Designing a minibinder against a hemerythrin domain-containing protein

The target is a hemerythrin domain-containing protein from Rhodobacterales.

Target sequence: MGIDKNRAVRGGCSEPTSLAILAQPLEFIHDDHLRERHICAMIDEIAQHHMKEGAVRAVLNFLTNELPLHLQDEEEDIFPLLMRRCEPEDEIELAISKLTVDHAHAGADIPKIVEILEKLDAEGAKPNETESSVLTHFIAHSRRHLILENAVILPLARARLTDADLNNLSIRMGQRRSVKPPQEKRHEEHD

Starting binder sequence: MTEEEKFRKEFTKELKEYKKKLNISDELYNIIKKGIFSYPIPLEELKEQAEVLLEFLDELDNQ

Co-folded model of the target and the binder:
Amino acid sequence: MGIDKNRAVRGGCSEPTSLAILAQPLEFIHDDHLRERHICAMIDEIAQHHMKEGAVRAVLNFLTNELPLHLQDEEEDIFPLLMRRCEPEDEIELAISKLTVDHAHAGADIPKIVEILEKLDAEGAKPNETESSVLTHFIAHSRRHLILENAVILPLARARLTDADLNNLSIRMGQRRSVKPPQEKRHEEHD
Amino acid sequence: MTEEEKFRKEFTKELKEYKKKLNISDELYNIIKKGIFSYPIPLEELKEQAEVLLEFLDELDNQ
């Protein structure tokens, strides 16, 4: 009881967050944060020369295909909604300012991380001391960033966003992930 | 008492001090507290989470 069925069905945070839960957009975002925390642990293992088979490719796939969409969910939708819905005492502007700076730093750093990982994948090699330091520094910043999102952003979103806000968020997150419009044919009306 | 239970009590005490200092409403305090303790994490990660939140609250106090 009280179990996280999405984790049980999908193997928890070891796989991309299921598009099936986009109807519950804050749960999707929460699972993305658990997913990113797991990815940070994999990067740490890579930096310490203790990587599992497939870890480098899994991290590359996350950084290139999942993380950019997650950041857009927050910057284009969640943060503006919170700015609109939060009360003055919620102090959401400081939290969003800090997180926006973090996202800019991640944007500058991700290409470097990807380059390192692509080299390791292509050569079947382990990171050198400089590469390990870059990886370790990246995950240290990422972990602190995720904590602030989980401790402030998500609780306020659950408390302040309306049902209409959540519905619109779900729709926009789906569009961002290239949800095609099967209704284009209009046969097979949704019964 | 477990190490986690002791840490949680100490962290809650510190959070209550910030609630008084910043004049945080009961509603907002409960939102924050529920958010921090809403999912299971290892004690080491809970300590890091507490550190980050308290730093954020300290920044609010210094605005």

All structures and effects on binding described here are computer predictions, not measurements.

Q: In the binder's third helix, E48 forms a salt bridge with target R143, and E55 forms another with target R144. How does a mutant with E48D and E55H fare?

A: It underperforms the starting design in silico. D48 pairs with target R37 instead, while H55 only grazes R144. A mostly neutral histidine is probably a poor partner for arginine, though the two changes cannot be judged separately here.

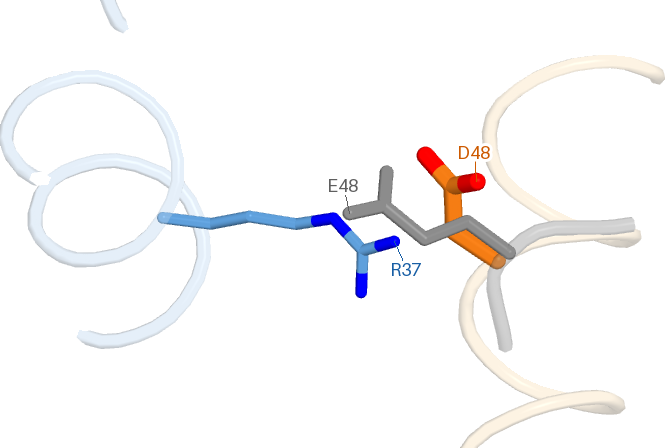
E48D beside target R37, with the old binder laid onto the new pose, the old side chain in gray, the new one in orange and the target in blue. The close-ups each come from a single predicted structure, whose polar contacts are dashed; some don't hold up in repeat predictions, and the text doesn't count them.

Q: What happens when E55, the partner of target R144, is changed alone, as E55A?

A: This mutant also underperforms. Alanine keeps no lasting contact with the target, which suggests that the reach and negative charge of glutamate are useful here.

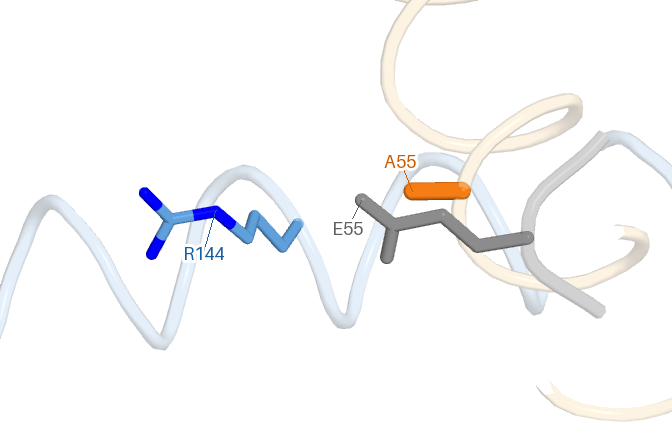
E55A, shown with target R144.

Q: Binder loop residue Y39 brushes target H30, while E59 in the third helix rests against target L94 and pairs with K98. What do Y39H and E59Y do together?

A: The pair underperforms the starting design. H39 remains at the fringe of target H30, and Y59 lies against K98 without a salt bridge. Binder L28, F56 and L60 also lose their contacts with target E89, L94 and E91, respectively. The missing charge pair and looser packing may both contribute.

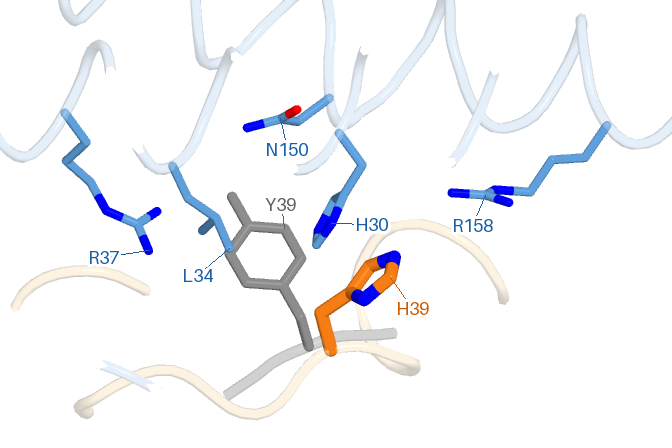
Y39H among target H30, L34, R37, N150 and R158.

Q: Binder S25, in a loop, hydrogen-bonds to target E89, and Q49 in the third helix lies against target I147. How does S25T with Q49N compare?

A: In silico, it underperforms. The binder cannot be placed reliably on the target, so there are no trustworthy new contacts to explain why.

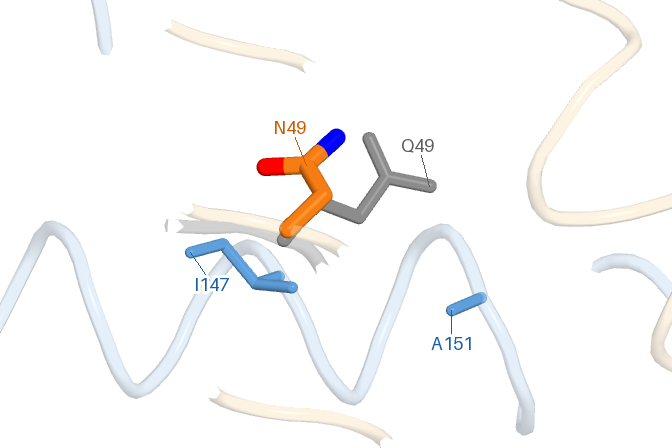
Q49N from the double mutant, with target I147 and A151.

Q: What if Q49N is made alone, shortening the side chain that meets target I147?

A: The single mutant underperforms too. N49 still reaches I147, so the contacts give no clear cause. The extra methylene of glutamine may simply fit this nonpolar surface better.

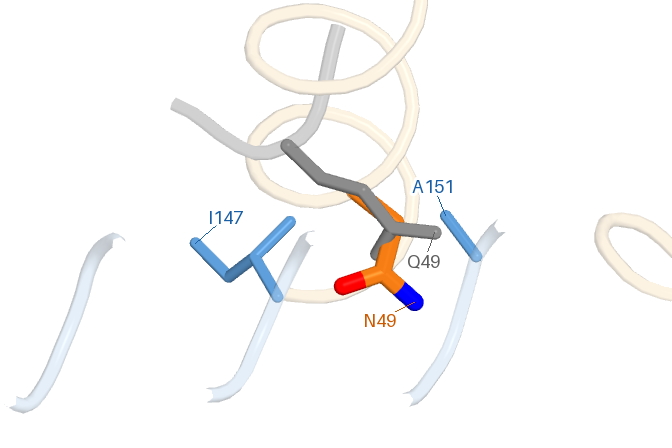
Q49N alone, with target I147 and A151.

Q: I36 in the binder's second helix makes only glancing contact with target A151, and E48 pairs with target R143. What follows from I36T and E48F?

A: The mutant underperforms by a wide margin, and its placement is uncertain. Trading a charge partner for a bulky ring could be responsible, as could making position 36 more polar.

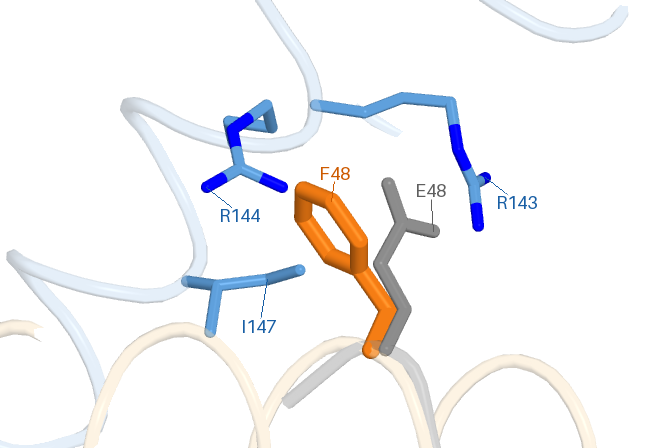
E48F laid onto the earlier design's pose, with target R143, R144 and I147.

Q: E48R reverses the charge of the binder residue paired with target R143. What is the result?

A: It underperforms the starting design. The binder adopts a different pose, in which R48 forms a salt bridge with target E27, hydrogen-bonds to and leans on H30, and sits near the positive R158. Repulsion from target R143 plausibly disfavors the original arrangement, and the new contacts do not appear to compensate.

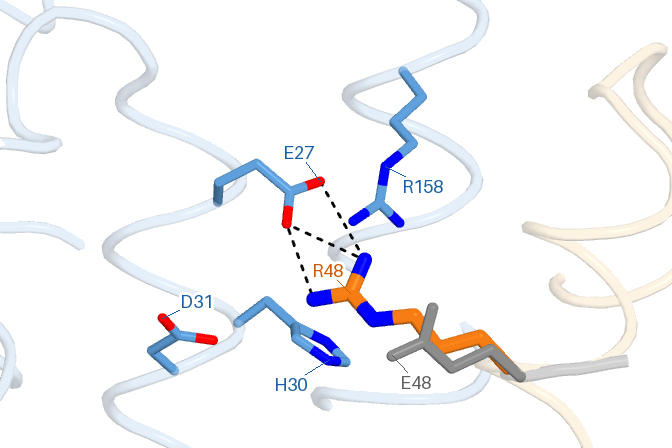
E48R with target E27, H30, D31 and R158, the old binder laid onto the new pose.

Q: L53 in the binder's third helix only just reaches target V152. How does L53W perform?

A: The tryptophan mutant underperforms. W53 presses against target A151 and V152 and hydrogen-bonds to the A151 backbone, but binder F56 loses contact with target L148 and V152. The large ring seems to gain its contacts at the expense of a neighbor one helical turn away.

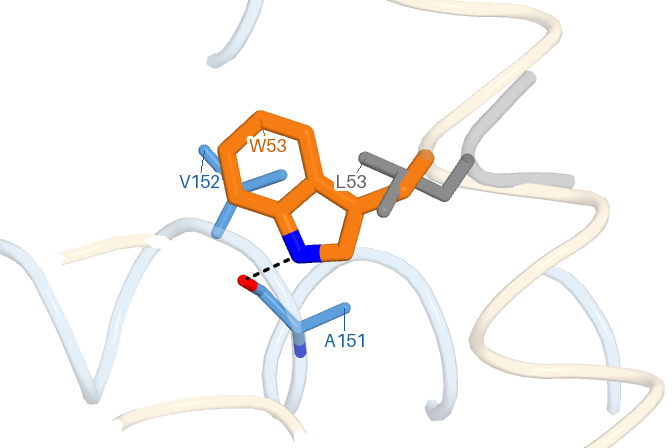
L53W beside target A151 and V152.

Q: Binder F56, also in the third helix, nestles among target L94, A95, K98, L148 and V152. What does F56Y do?

A: It outperforms the starting design in silico and becomes the best design so far, so F56Y is carried forward. Y56 keeps the same packing partners and adds a hydrogen bond to the backbone of target E91. The likely benefit is that the ring still fills a largely hydrophobic site while its hydroxyl finds a polar partner.

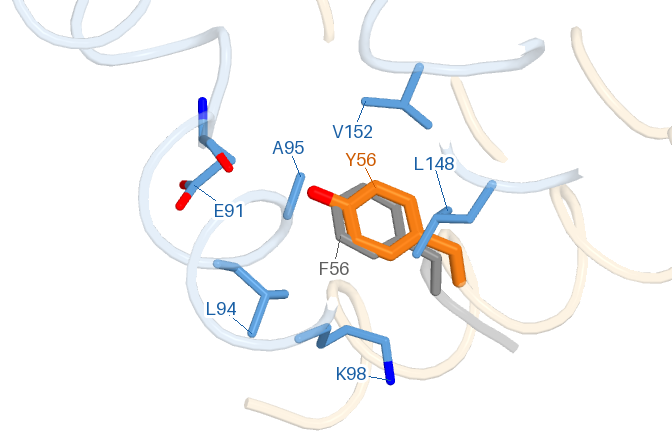
F56Y among target E91, L94, A95, K98, L148 and V152.

Q: T12 lies in the binder's first helix and has no stable contact with the target. What is the effect of adding T12I?

A: The mutant greatly underperforms the best design so far. I12 makes no stable contact either, yet the pose shifts. Binder E45 loses its salt bridge with target R37, L28 leaves target D90, and binder E27 moves away from the like-charged target E89. An indirect effect on how the binder's helices sit together is possible, but the contacts do not establish it.

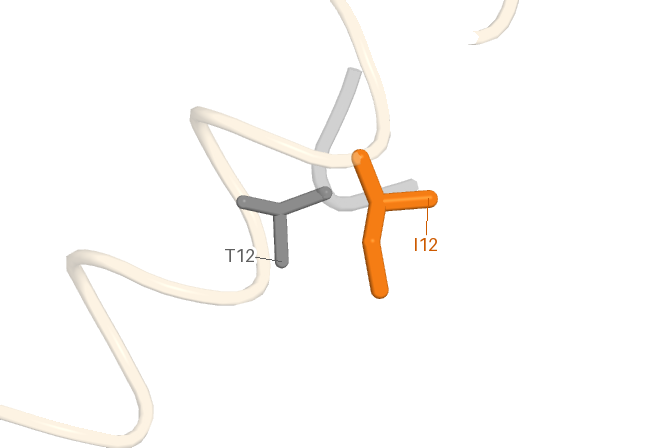
T12I, with no target residue near enough to draw.

Q: In the best design so far, G35 in the second helix skims target P155, while binder Y39 lies against target H30 and R158 and hydrogen-bonds to target E27 and R158. How does G35M with Y39G fare?

A: It strongly outperforms that design, and both changes are carried forward alongside F56Y. M35 fits against target H30, N150, L154 and P155, while G39 has no lasting contact. The pose shifts, bringing binder L28 onto target P155 and L156 and binder I31 onto target R158. Binder S25 loses its hydrogen bond to target E89, and binder E27 loses both its salt bridge with target R160 and its unfavorable closeness to E89.

Flexible, nonpolar methionine probably covers a surface that glycine left bare, and removing the tyrosine may give it room. Neither change is tested alone, so the credit belongs to the pair.

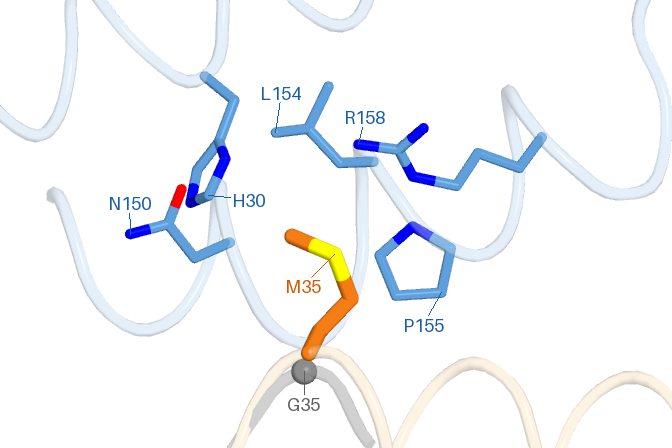
G35M with target H30, N150, L154, P155 and R158, the old binder laid onto the new pose.

Q: Binder loop residue S38 has no persistent target contact, whereas V52 in the third helix sits against target R144, I147 and L148. What comes of S38G and V52F?

A: This mutant underperforms the best design so far by a large margin, and no reliable pose emerges. Phenylalanine may be too big for the space valine fills, though a glycine next to G39 could also make the loop too flexible.

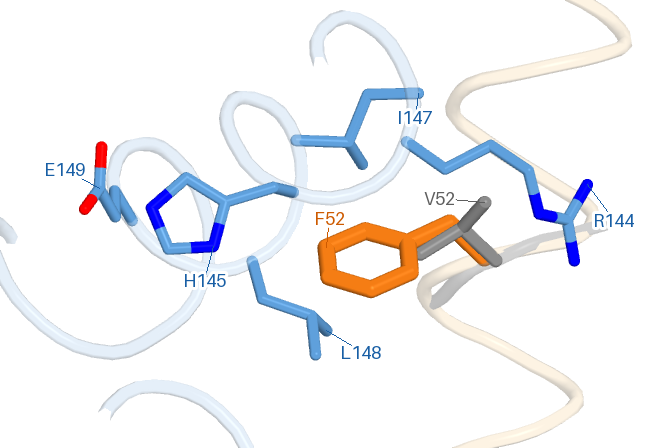
V52F laid onto the earlier design's pose, with target R144, H145, I147, L148 and E149.

Q: G39 in the binder's loop makes no stable contact with the target. What happens with G39R?

A: In silico, the mutant heavily underperforms. R39 meets target L156, but with the binder in a different pose. The favored arrangement may depend on glycine's small size or backbone freedom.

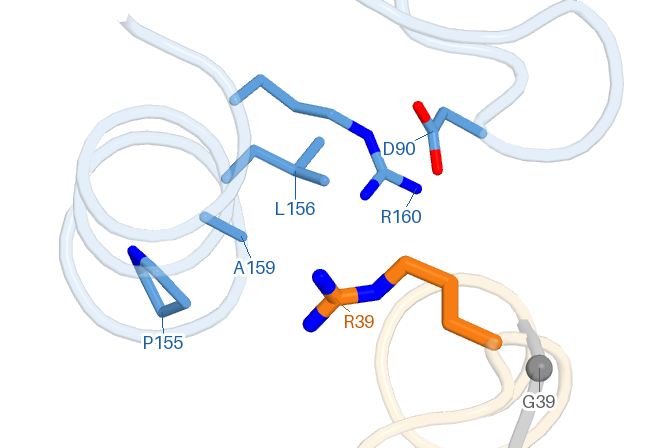
G39R with target D90, P155, L156, A159 and R160, the old binder laid onto the new pose.

Q: Binder Q49 rests on target I147, and the C-terminal Q63 hydrogen-bonds to target E91. How does Q49N with Q63R compare?

A: It underperforms by a wide margin. R63 gains a salt bridge with target E91 and contact with L94, while N49 almost loses I147. Q49N is a reasonable suspect because it underperforms alone in the starting design, but Q63R may contribute despite its new contacts.

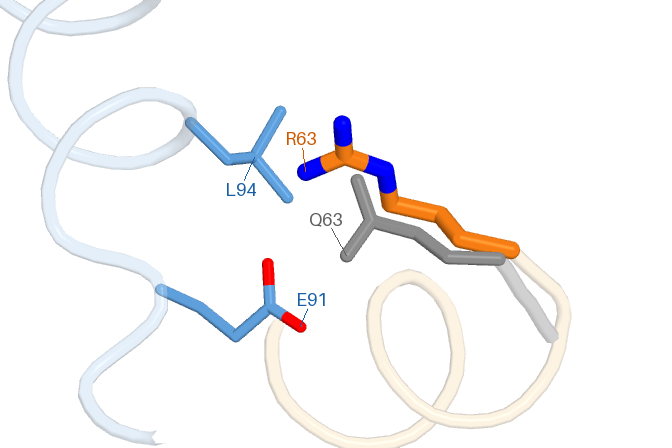
Q63R beside target E91 and L94.

Q: L28 in the binder's second helix contacts target P155 and L156, and E59 lies along target L94 while pairing with K98. What do L28F and E59K do?

A: Together they greatly underperform, leaving the binder's position uncertain. Lysine would put a positive charge next to target K98, and phenylalanine might crowd the leucine's site. Either could explain the result.

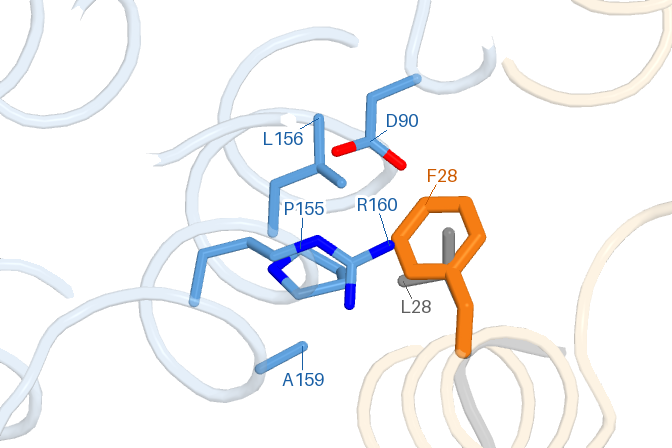
L28F with target D90, P155, L156, A159 and R160.

Q: I32 in the binder's second helix touches target P155, and Q49 touches target I147. How does a mutant with I32L and Q49N perform?

A: It underperforms severely, with no dependable pose. Every mutant containing Q49N so far has underperformed, which points toward the shorter amide, although leucine's different branching may also matter.

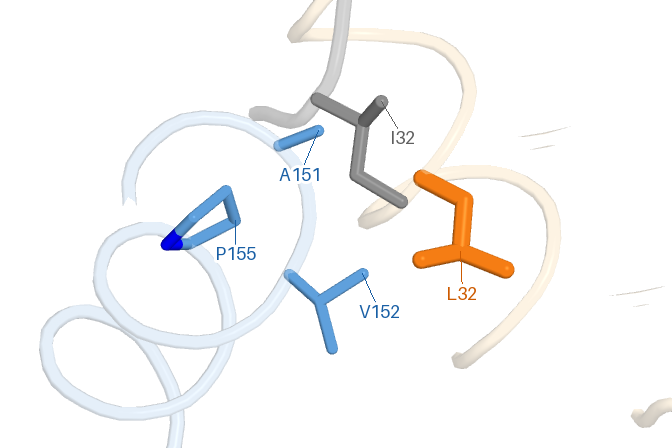
I32L with target A151, V152 and P155.

Q: Neither G39 in the binder's loop nor E44 in its third helix holds a steady contact with the target. What is the outcome of G39R with E44D?

A: The combination strongly underperforms. The binder again takes a different pose, with R39 against target L156 and near the like-charged R160, while D44 has no stable partner. The resemblance to G39R alone suggests that the arginine is enough to account for the loss.

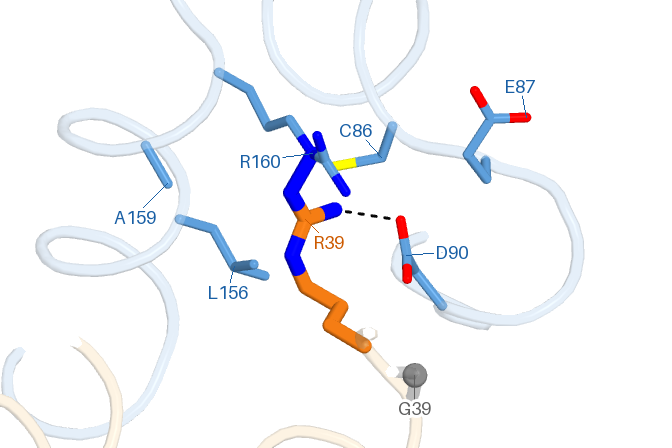
G39R with target C86, E87, D90, L156, A159 and R160, the old binder laid onto the new pose.

Q: E51 in the binder's third helix forms a salt bridge with target R144. What does E51S do?

A: The mutant greatly underperforms in silico. S51 has no lasting target contact and the pose shifts, so that binder M35, E45 and E48 no longer pack against target N150, R37 and I147, respectively. The salt bridge probably helps hold the wider interface in register.

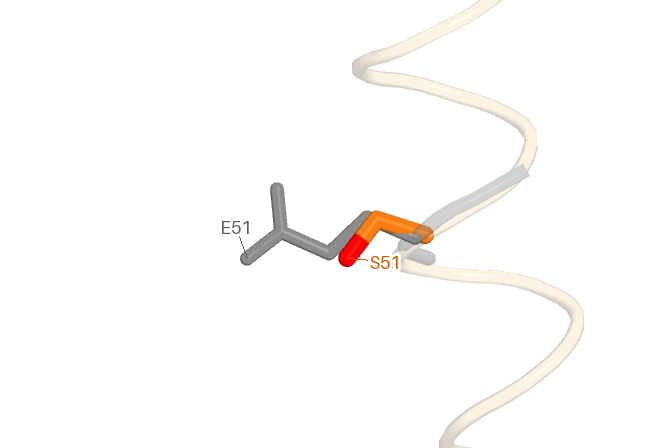
E51S with the old binder laid onto the new pose and no target residue near enough to draw.

The best design overall carries G35M, Y39G and F56Y. It far outperforms the starting design in silico, and its interface is predicted with confidence.

Final binder sequence: MTEEEKFRKEFTKELKEYKKKLNISDELYNIIKKMIFSGPIPLEELKEQAEVLLEYLDELDNQ

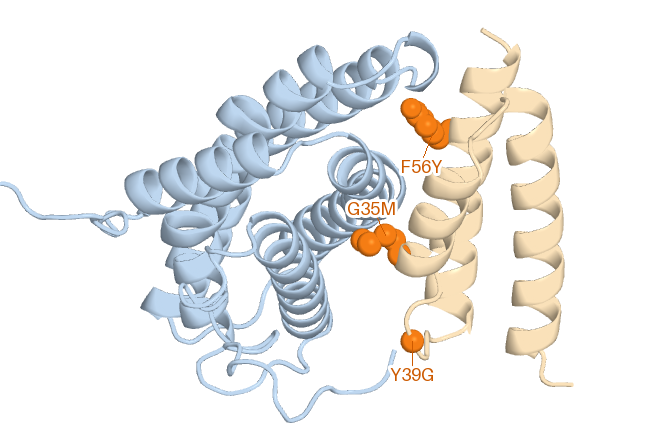
The whole final complex, with the target in pale blue, the binder in pale orange and the side chains that differ from the start as orange spheres.

The predictions favor a binder that covers the target's nonpolar surface with its second and third helices. On the second, aliphatic L28, I31 and I32 gather around target P155, and a long, flexible M35 reaches H30, N150 and L154, in combination with glycine at binder position 39. On the third, Q49 and the compact V52 cover target I147, L53 meets A151, and L60 meets L94. Binder position 56 favors tyrosine, whose ring sits among target L94, A95, K98, L148 and V152, although its hydrogen bond to E91 is not seen in the final complex.

Around this core, the predictions favor glutamates facing the target's positive residues: binder E45 with target R37, E51 and E55 with R144, and E59 with K98. Glutamate is also preferred among the residues tried at binder position 48, where it ends up against target I147.

The predictions disfavor mutants that remove or reverse these charges, shorten Q49, put arginine at position 39 or introduce large rings at 28, 52 or 53, though the evidence at 28, 52 and 59 comes only from paired changes. They also favor keeping T12, even though it has no steady target contact. A new contact is expected to help only when the rest of the interface can accommodate it.